Tuning a nanobody against a bacterial metal-sensitive transcriptional regulator

Greasy side chains gain from being buried, while charged ones resist leaving water unless they find a partner. This site on a bacterial metal-sensitive transcriptional regulator mixes both kinds on a largely helical surface, so a binder has to accommodate them side by side.

Target sequence: MNKNICHPEKIVSQLHRIEGQVRAVEKMYNEKRDVEDIIRVVMAARASLDSVTRLLVDDKVSGCYDKSKVVKKKELLKLIDVFFNIT

Starting nanobody: EVQLVESGGGLVQPGGSLTLSCAASGFTVSDASFAWYRQAPGKKRELVAGILRSDEKAYADSVKGRFTISRDNAKNSVYLQMNSLRAEDTAVYYCAANRPSPSTGTLITYWGQGTLVTVSS

Predicted complex (target, then binder):
């Protein structure tokens, strides 16, 4: 209840960070950097995307995407099913 | 090492009750979202109930009003209380947890081994 806060600025800020990480991967690739180093940045970007995914789920549960501010139970169940199957 | 161990399955008559337990080790249950899935013979695995880190809960229409998911932080466990059981509830029940991997930070779903629930006269 008290934690039903939306995170639009945090989500957008994290997306900007991800954009920078993807650009860094391209730059490292063009510079012929060691593949292992490039993969580490790719994995960091993946973790950042998963962090955004968690925030999106939190915000959906909090009603941030519905004009009525009421999350339909069927939509919530579907979101949970999607969330558990993205591994 | 993350592990989920389900227990509490068994044979029960229609109209009966069972409590399934999911004991977590290697992480704190408050840090994860949990779900119970079930799979009946010849059917695909289906989501039965979920509980998010916020404690928000959702249930499949087929079990709403009969099943209750809960989390006990002190016992580091998640439960599924199943009441008014029907033959169609017969399935292997799986506990699942979703959380960031401590080594990579990527989201991973961990699955238990399953516990069989049989509802039969």

All structures and outcomes here are computed rather than measured, with each mutant judged at its predicted interface. Each is made from the best design so far, called the parent sequence. Numbering runs sequentially along each chain, without an antibody scheme.

1. Problem: Binder R53 in CDR2 forms a salt bridge with target D58 but lies against the like-charged R54, while binder Y59 grazes target L77. What do R53Q and Y59F do together? Solution: The mutant matches the parent sequence in silico and is set aside. Q53 hydrogen-bonds to target R54, F59 stays peripheral, and binder D31 loses its backbone hydrogen bond to R54. Relief from repulsion may offset the lost attractions.

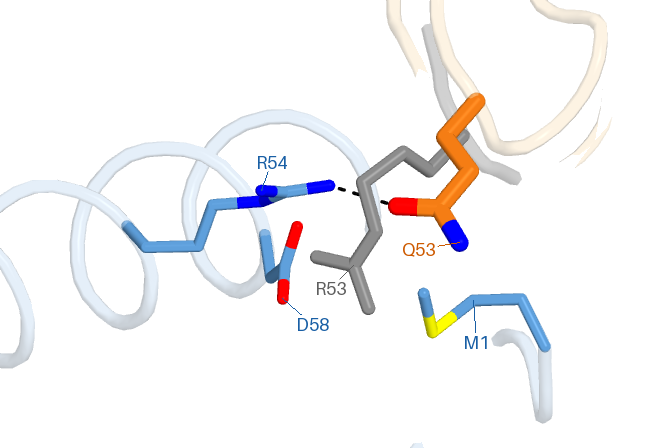
R53Q, with the old side chain gray, the new one orange, and target M1, R54 and D58 blue. Each close-up shows one of several predicted models, with close polar atoms joined by dashes; some don't hold up in repeat predictions, and the text doesn't count them.

2. Problem: Binder L52 in CDR2 rests against target V61 and I80. How does its isomer fare in L52I? Solution: The two tie in silico, so leucine stays. I52 touches the same residues, suggesting that moving the branch point changes little.

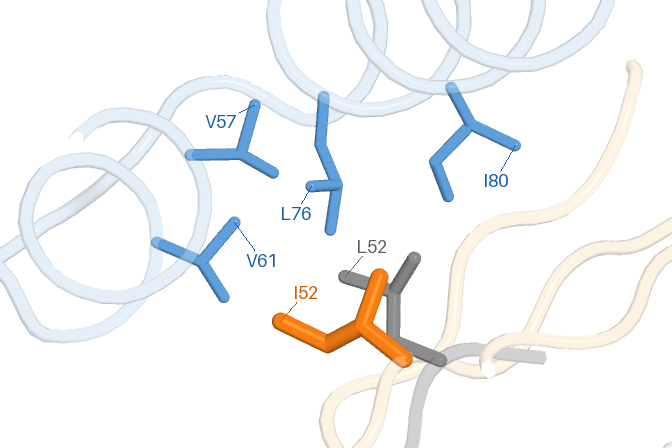
L52I beside target V57, V61, L76 and I80.

3. Problem: Binder T109 in CDR3 touches target F84 and hydrogen-bonds to its backbone. What follows from T109F? Solution: Predicted performance is about level, and the edit is dropped. F109 contacts target F84, I86 and T87 but gives up the hydrogen bond, and binder R53 loses its salt bridge. The gains and losses probably cancel.

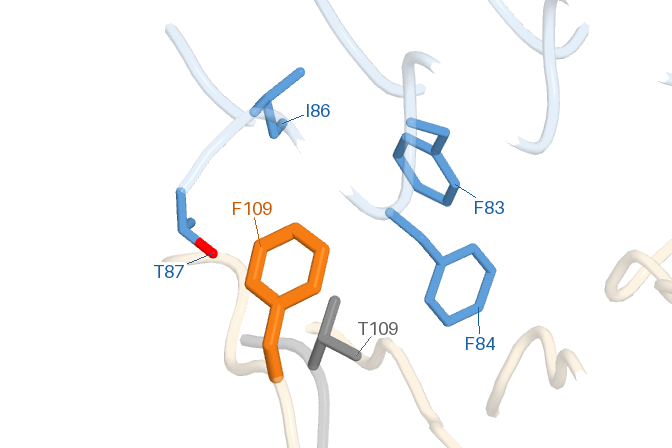
T109F with target F83, F84, I86 and T87.

4. Problem: Binder N98 in CDR3 lies against target F83 and F84. What happens when N98Y adds another aromatic ring? Solution: It underperforms in silico and is discarded. No reliable pose emerges, so contacts cannot explain the result, though a rigid ring may be too bulky here.

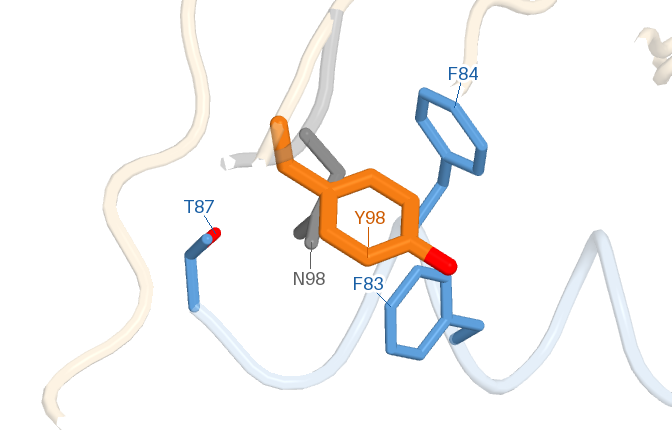
N98Y laid onto the parent pose, near target F83, F84 and T87.

5. Problem: Binder L52 offers target V61 and I80 only hydrocarbon. How does a polar ring compare in L52H? Solution: This mutant outperforms the parent sequence by a wide margin in silico, and L52H is carried forward. H52 still touches target V61 and now leans on and hydrogen-bonds to D58, while binder K57 gains a backbone hydrogen bond to target K73. Histidine likely suits this border between greasy and charged surface because it can partner the carboxylate, which neither leucine nor isoleucine can.

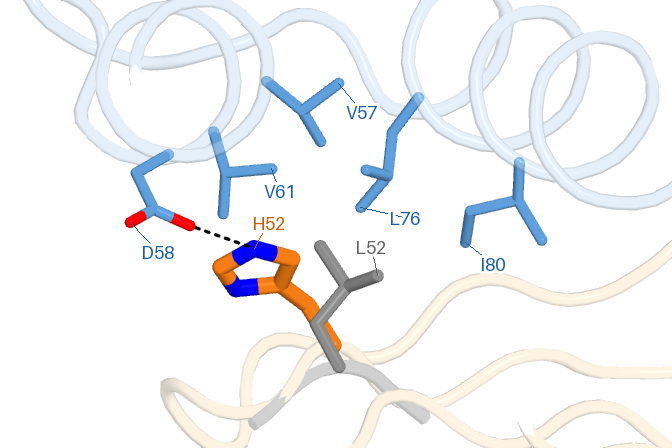
L52H among target V57, D58, V61, L76 and I80.

6. Problem: Binder N98, still against target F83 and F84, now also hydrogen-bonds to T87. What does the similarly shaped N98D do? Solution: It underperforms severely in silico and is dropped. D98 gains a salt bridge to target R54 but loses the T87 bond, and binder S33, T106 and L107 lose packing. Burying a negative charge beside the phenylalanines probably costs more than the bridge returns.

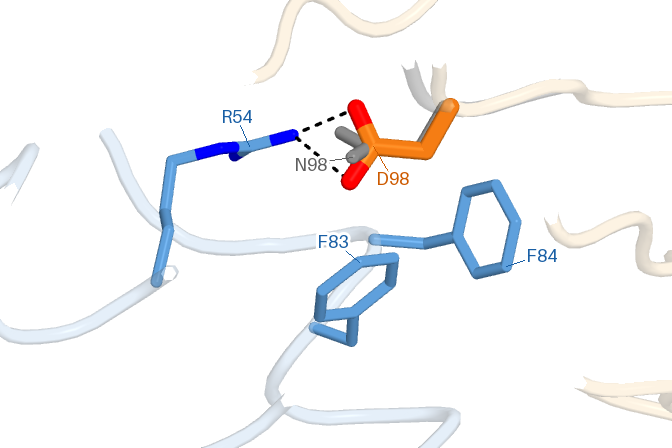
N98D with target R54, F83 and F84, the old binder laid onto the new pose.

7. Problem: Binder L107 in CDR3 nestles among target D50, T53, R54, F83 and T87, with a backbone hydrogen bond to D50. How does L107K fare? Solution: In silico it underperforms badly, so leucine remains. The pose is too uncertain to read, but lysine plausibly puts charge where a hydrophobic filler is preferred.

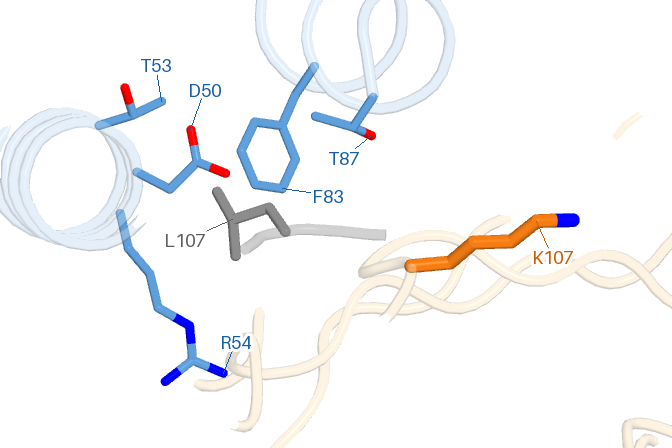
L107K laid onto the parent pose, among target D50, T53, R54, F83 and T87.

8. Problem: Binder P100 in CDR3 sits against target R54. What is the effect of P100R? Solution: The mutant greatly underperforms in silico and is not kept. The pose shifts, R100 only brushes target H7, and binder H52 no longer rests against target D58. New hydrogen bonds elsewhere, to target I5 and K10, apparently fail to compensate. Lost loop rigidity or repulsion from R54 could be responsible.

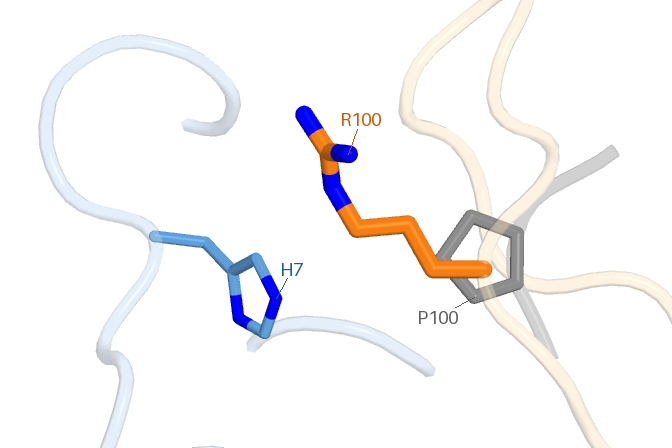
P100R near target H7, the old binder laid onto the new pose.

9. Problem: Binder A32 in CDR1 scarcely reaches target R54. What does a much larger side chain do in A32W? Solution: It underperforms heavily in silico, and alanine stays. There is no dependable pose to show why, although tryptophan may crowd the neighbouring loops.

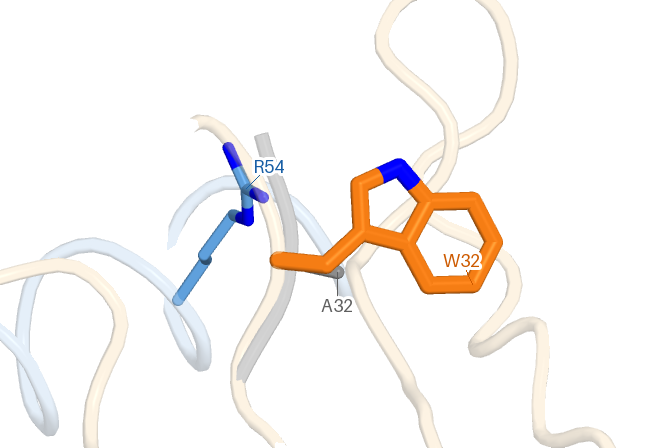
A32W laid onto the parent pose, beside target R54.

10. Problem: The neighbours of binder L107 include both acidic D50 and basic R54 on the target. How does L107D compare? Solution: The parent sequence far outperforms it in silico and is retained. D107 touches only target R54, losing the other packing and the backbone hydrogen bond to D50. With both charges faring poorly, leucine's hydrophobic bulk is probably what matters.

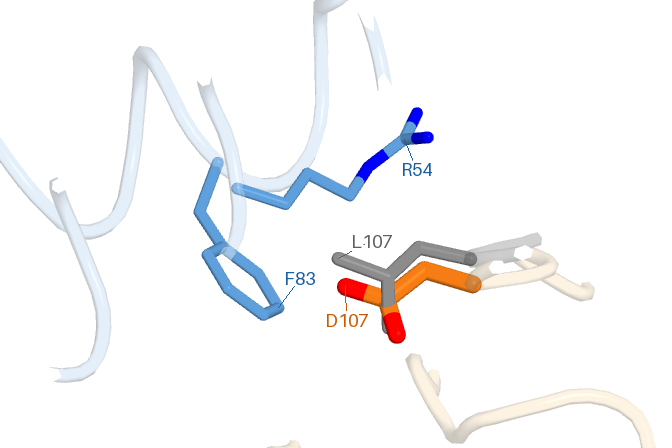
L107D with target R54 and F83, the old binder laid onto the new pose.

11. Problem: Binder R53 pairs with target D58 and touches R54, while binder N98 contacts target F83, F84 and T87. What do R53K and N98K do together? Solution: They come out roughly even with the parent sequence in silico, which stays unchanged. K53 keeps the salt bridge and the nearby like charge but stops packing against R54. K98 trades the T87 hydrogen bond for bonds to the backbone of target F83 and I86. The edits may each be neutral, or they may offset one another.

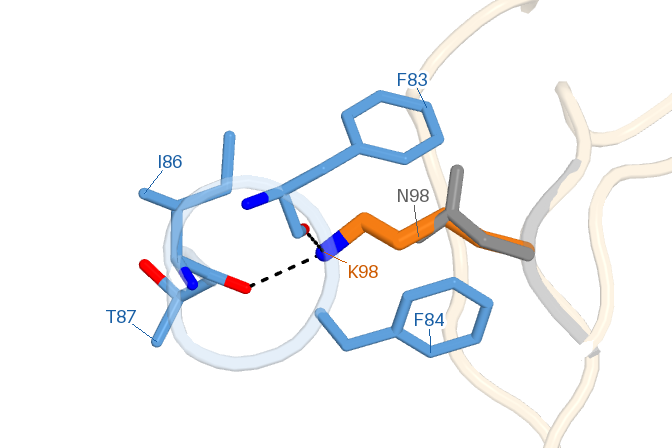
N98K beside target F83, F84, I86 and T87.

12. Problem: In CDR3, binder T106 touches only target R46, and binder N98 meets target F83, F84 and T87. How does N98K fare with T106M? Solution: The pair outperforms the parent sequence in silico, and both edits are carried forward. M106 spans target M43, R46 and A47. K98 lies along target F83 and F84 and bonds to the F83 and I86 backbone, whose carbonyls likely suit its flexible, positive tip. Methionine's broader packing is a plausible source of the gain, but neither edit is tested alone.

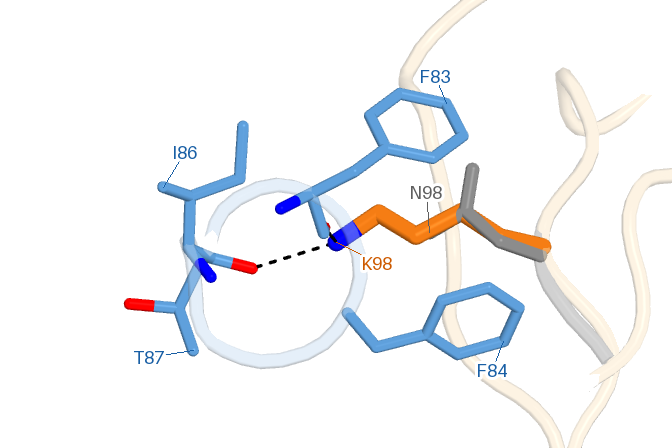
N98K with target F83, F84, I86 and T87.

13. Problem: Binder A35 in CDR1 touches target F84. What changes with A35V? Solution: Valine outperforms alanine in silico and joins the parent sequence. V35 reaches both F84 and I86 on the target, and binder framework residues Y37, L47 and W111 also close around I86. Y37 gives up its contact with target F84 and its hydrogen bonds to D81 and N85. Sheltering I86 in a hydrophobic cluster seems to outweigh those losses.

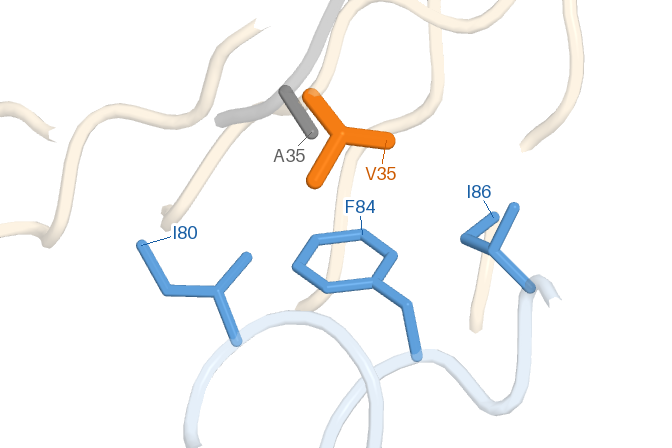
A35V near target I80, F84 and I86.

14. Problem: Binder I51 in CDR2 makes only glancing contact with target I80. What does I51K do? Solution: The computed result is essentially unchanged, and I51 stays. K51 is just as marginal to the interface, which may explain the tie, although binder D31 picks up a salt bridge to target R54.

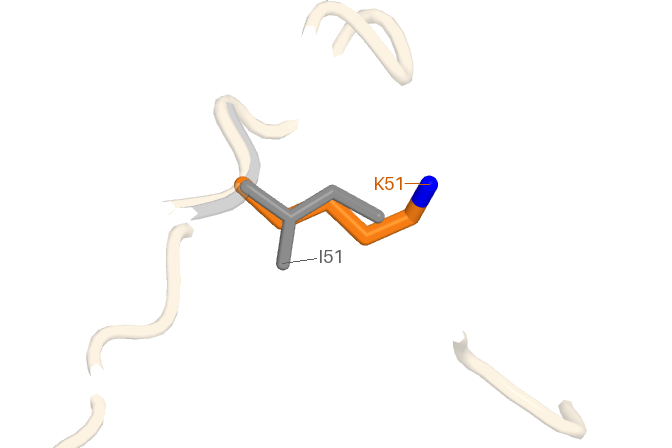
I51K, with no target residue close enough to draw.

15. Problem: Binder S54 in CDR2 touches target M1, and binder L107 sits against target D50, T53 and F83. What comes of S54N with L107K? Solution: The mutant underperforms sharply in silico, and neither edit is kept. No trustworthy pose is available. L107K is the likelier cause, given its result alone, while the effect of S54N remains unknown.

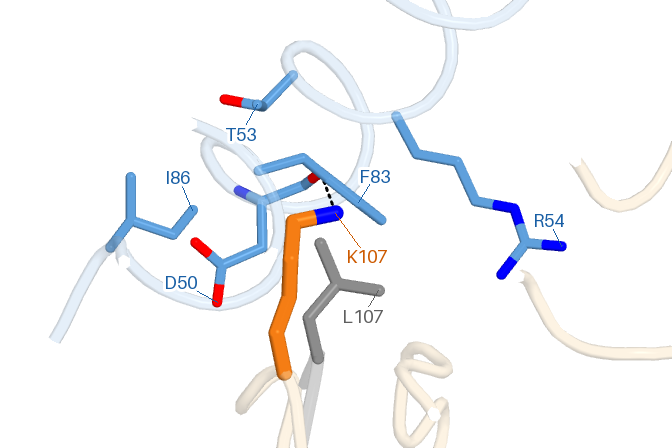
L107K laid onto the parent pose, with target D50, T53, R54, F83 and I86.

16. Problem: Binder F34 in CDR1 skims target F84, and binder E56 in CDR2 leans on target V61. How do F34I and E56I fare together? Solution: They underperform by a large margin in silico and are dropped. I56 still touches V61, and I34 has no stable target contact. Binder V35, Y37 and L47 all release target I86, although Y37 regains its bond to target D81 and L47 meets target I80. Disruption of the I86 cluster may explain the decline, but it cannot be assigned to either edit.

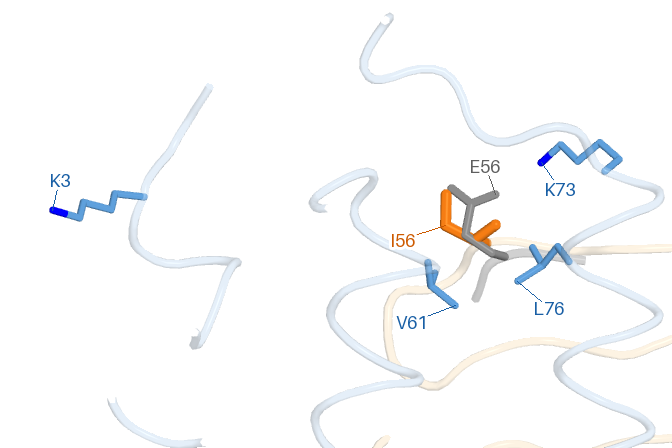
E56I among target K3, V61, K73 and L76.

The best design overall is mutant 13, which carries A35V, L52H, N98K and T106M. It far outperforms the start in silico, and its interface is predicted with confidence.

Final sequence: EVQLVESGGGLVQPGGSLTLSCAASGFTVSDASFVWYRQAPGKKRELVAGIHRSDEKAYADSVKGRFTISRDNAKNSVYLQMNSLRAEDTAVYYCAAKRPSPSTGMLITYWGQGTLVTVSS

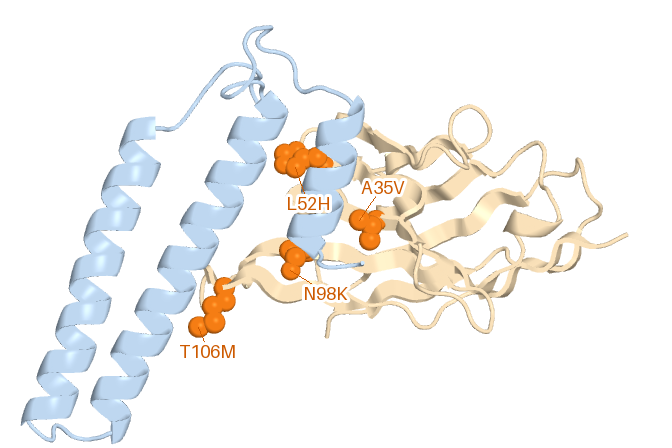
The final complex, with the target pale blue, the binder pale orange, and side chains that differ from the start as orange spheres.

For this target, the predictions favor hydrophobic cover over F83, F84 and I86 near the end of its chain. Binder S33, A96 and T109 lie against F84, and a valine at 35 links that patch to the framework residues around I86. They also favor leucine at binder 107, against target D50, T53 and F83, and methionine at 106 in combination with lysine at 98, which bonds to the target backbone. At target D58, the preferred partner is a hydrogen-bonding histidine at binder 52, while the salt bridge from binder 53 appears negotiable.

On the binder, the predictions argue against either charge at 107, aspartate or tyrosine at 98, tryptophan at 32, arginine in place of P100, and F34I combined with E56I. They favor polar groups that find a partner while leaving the surrounding packing intact.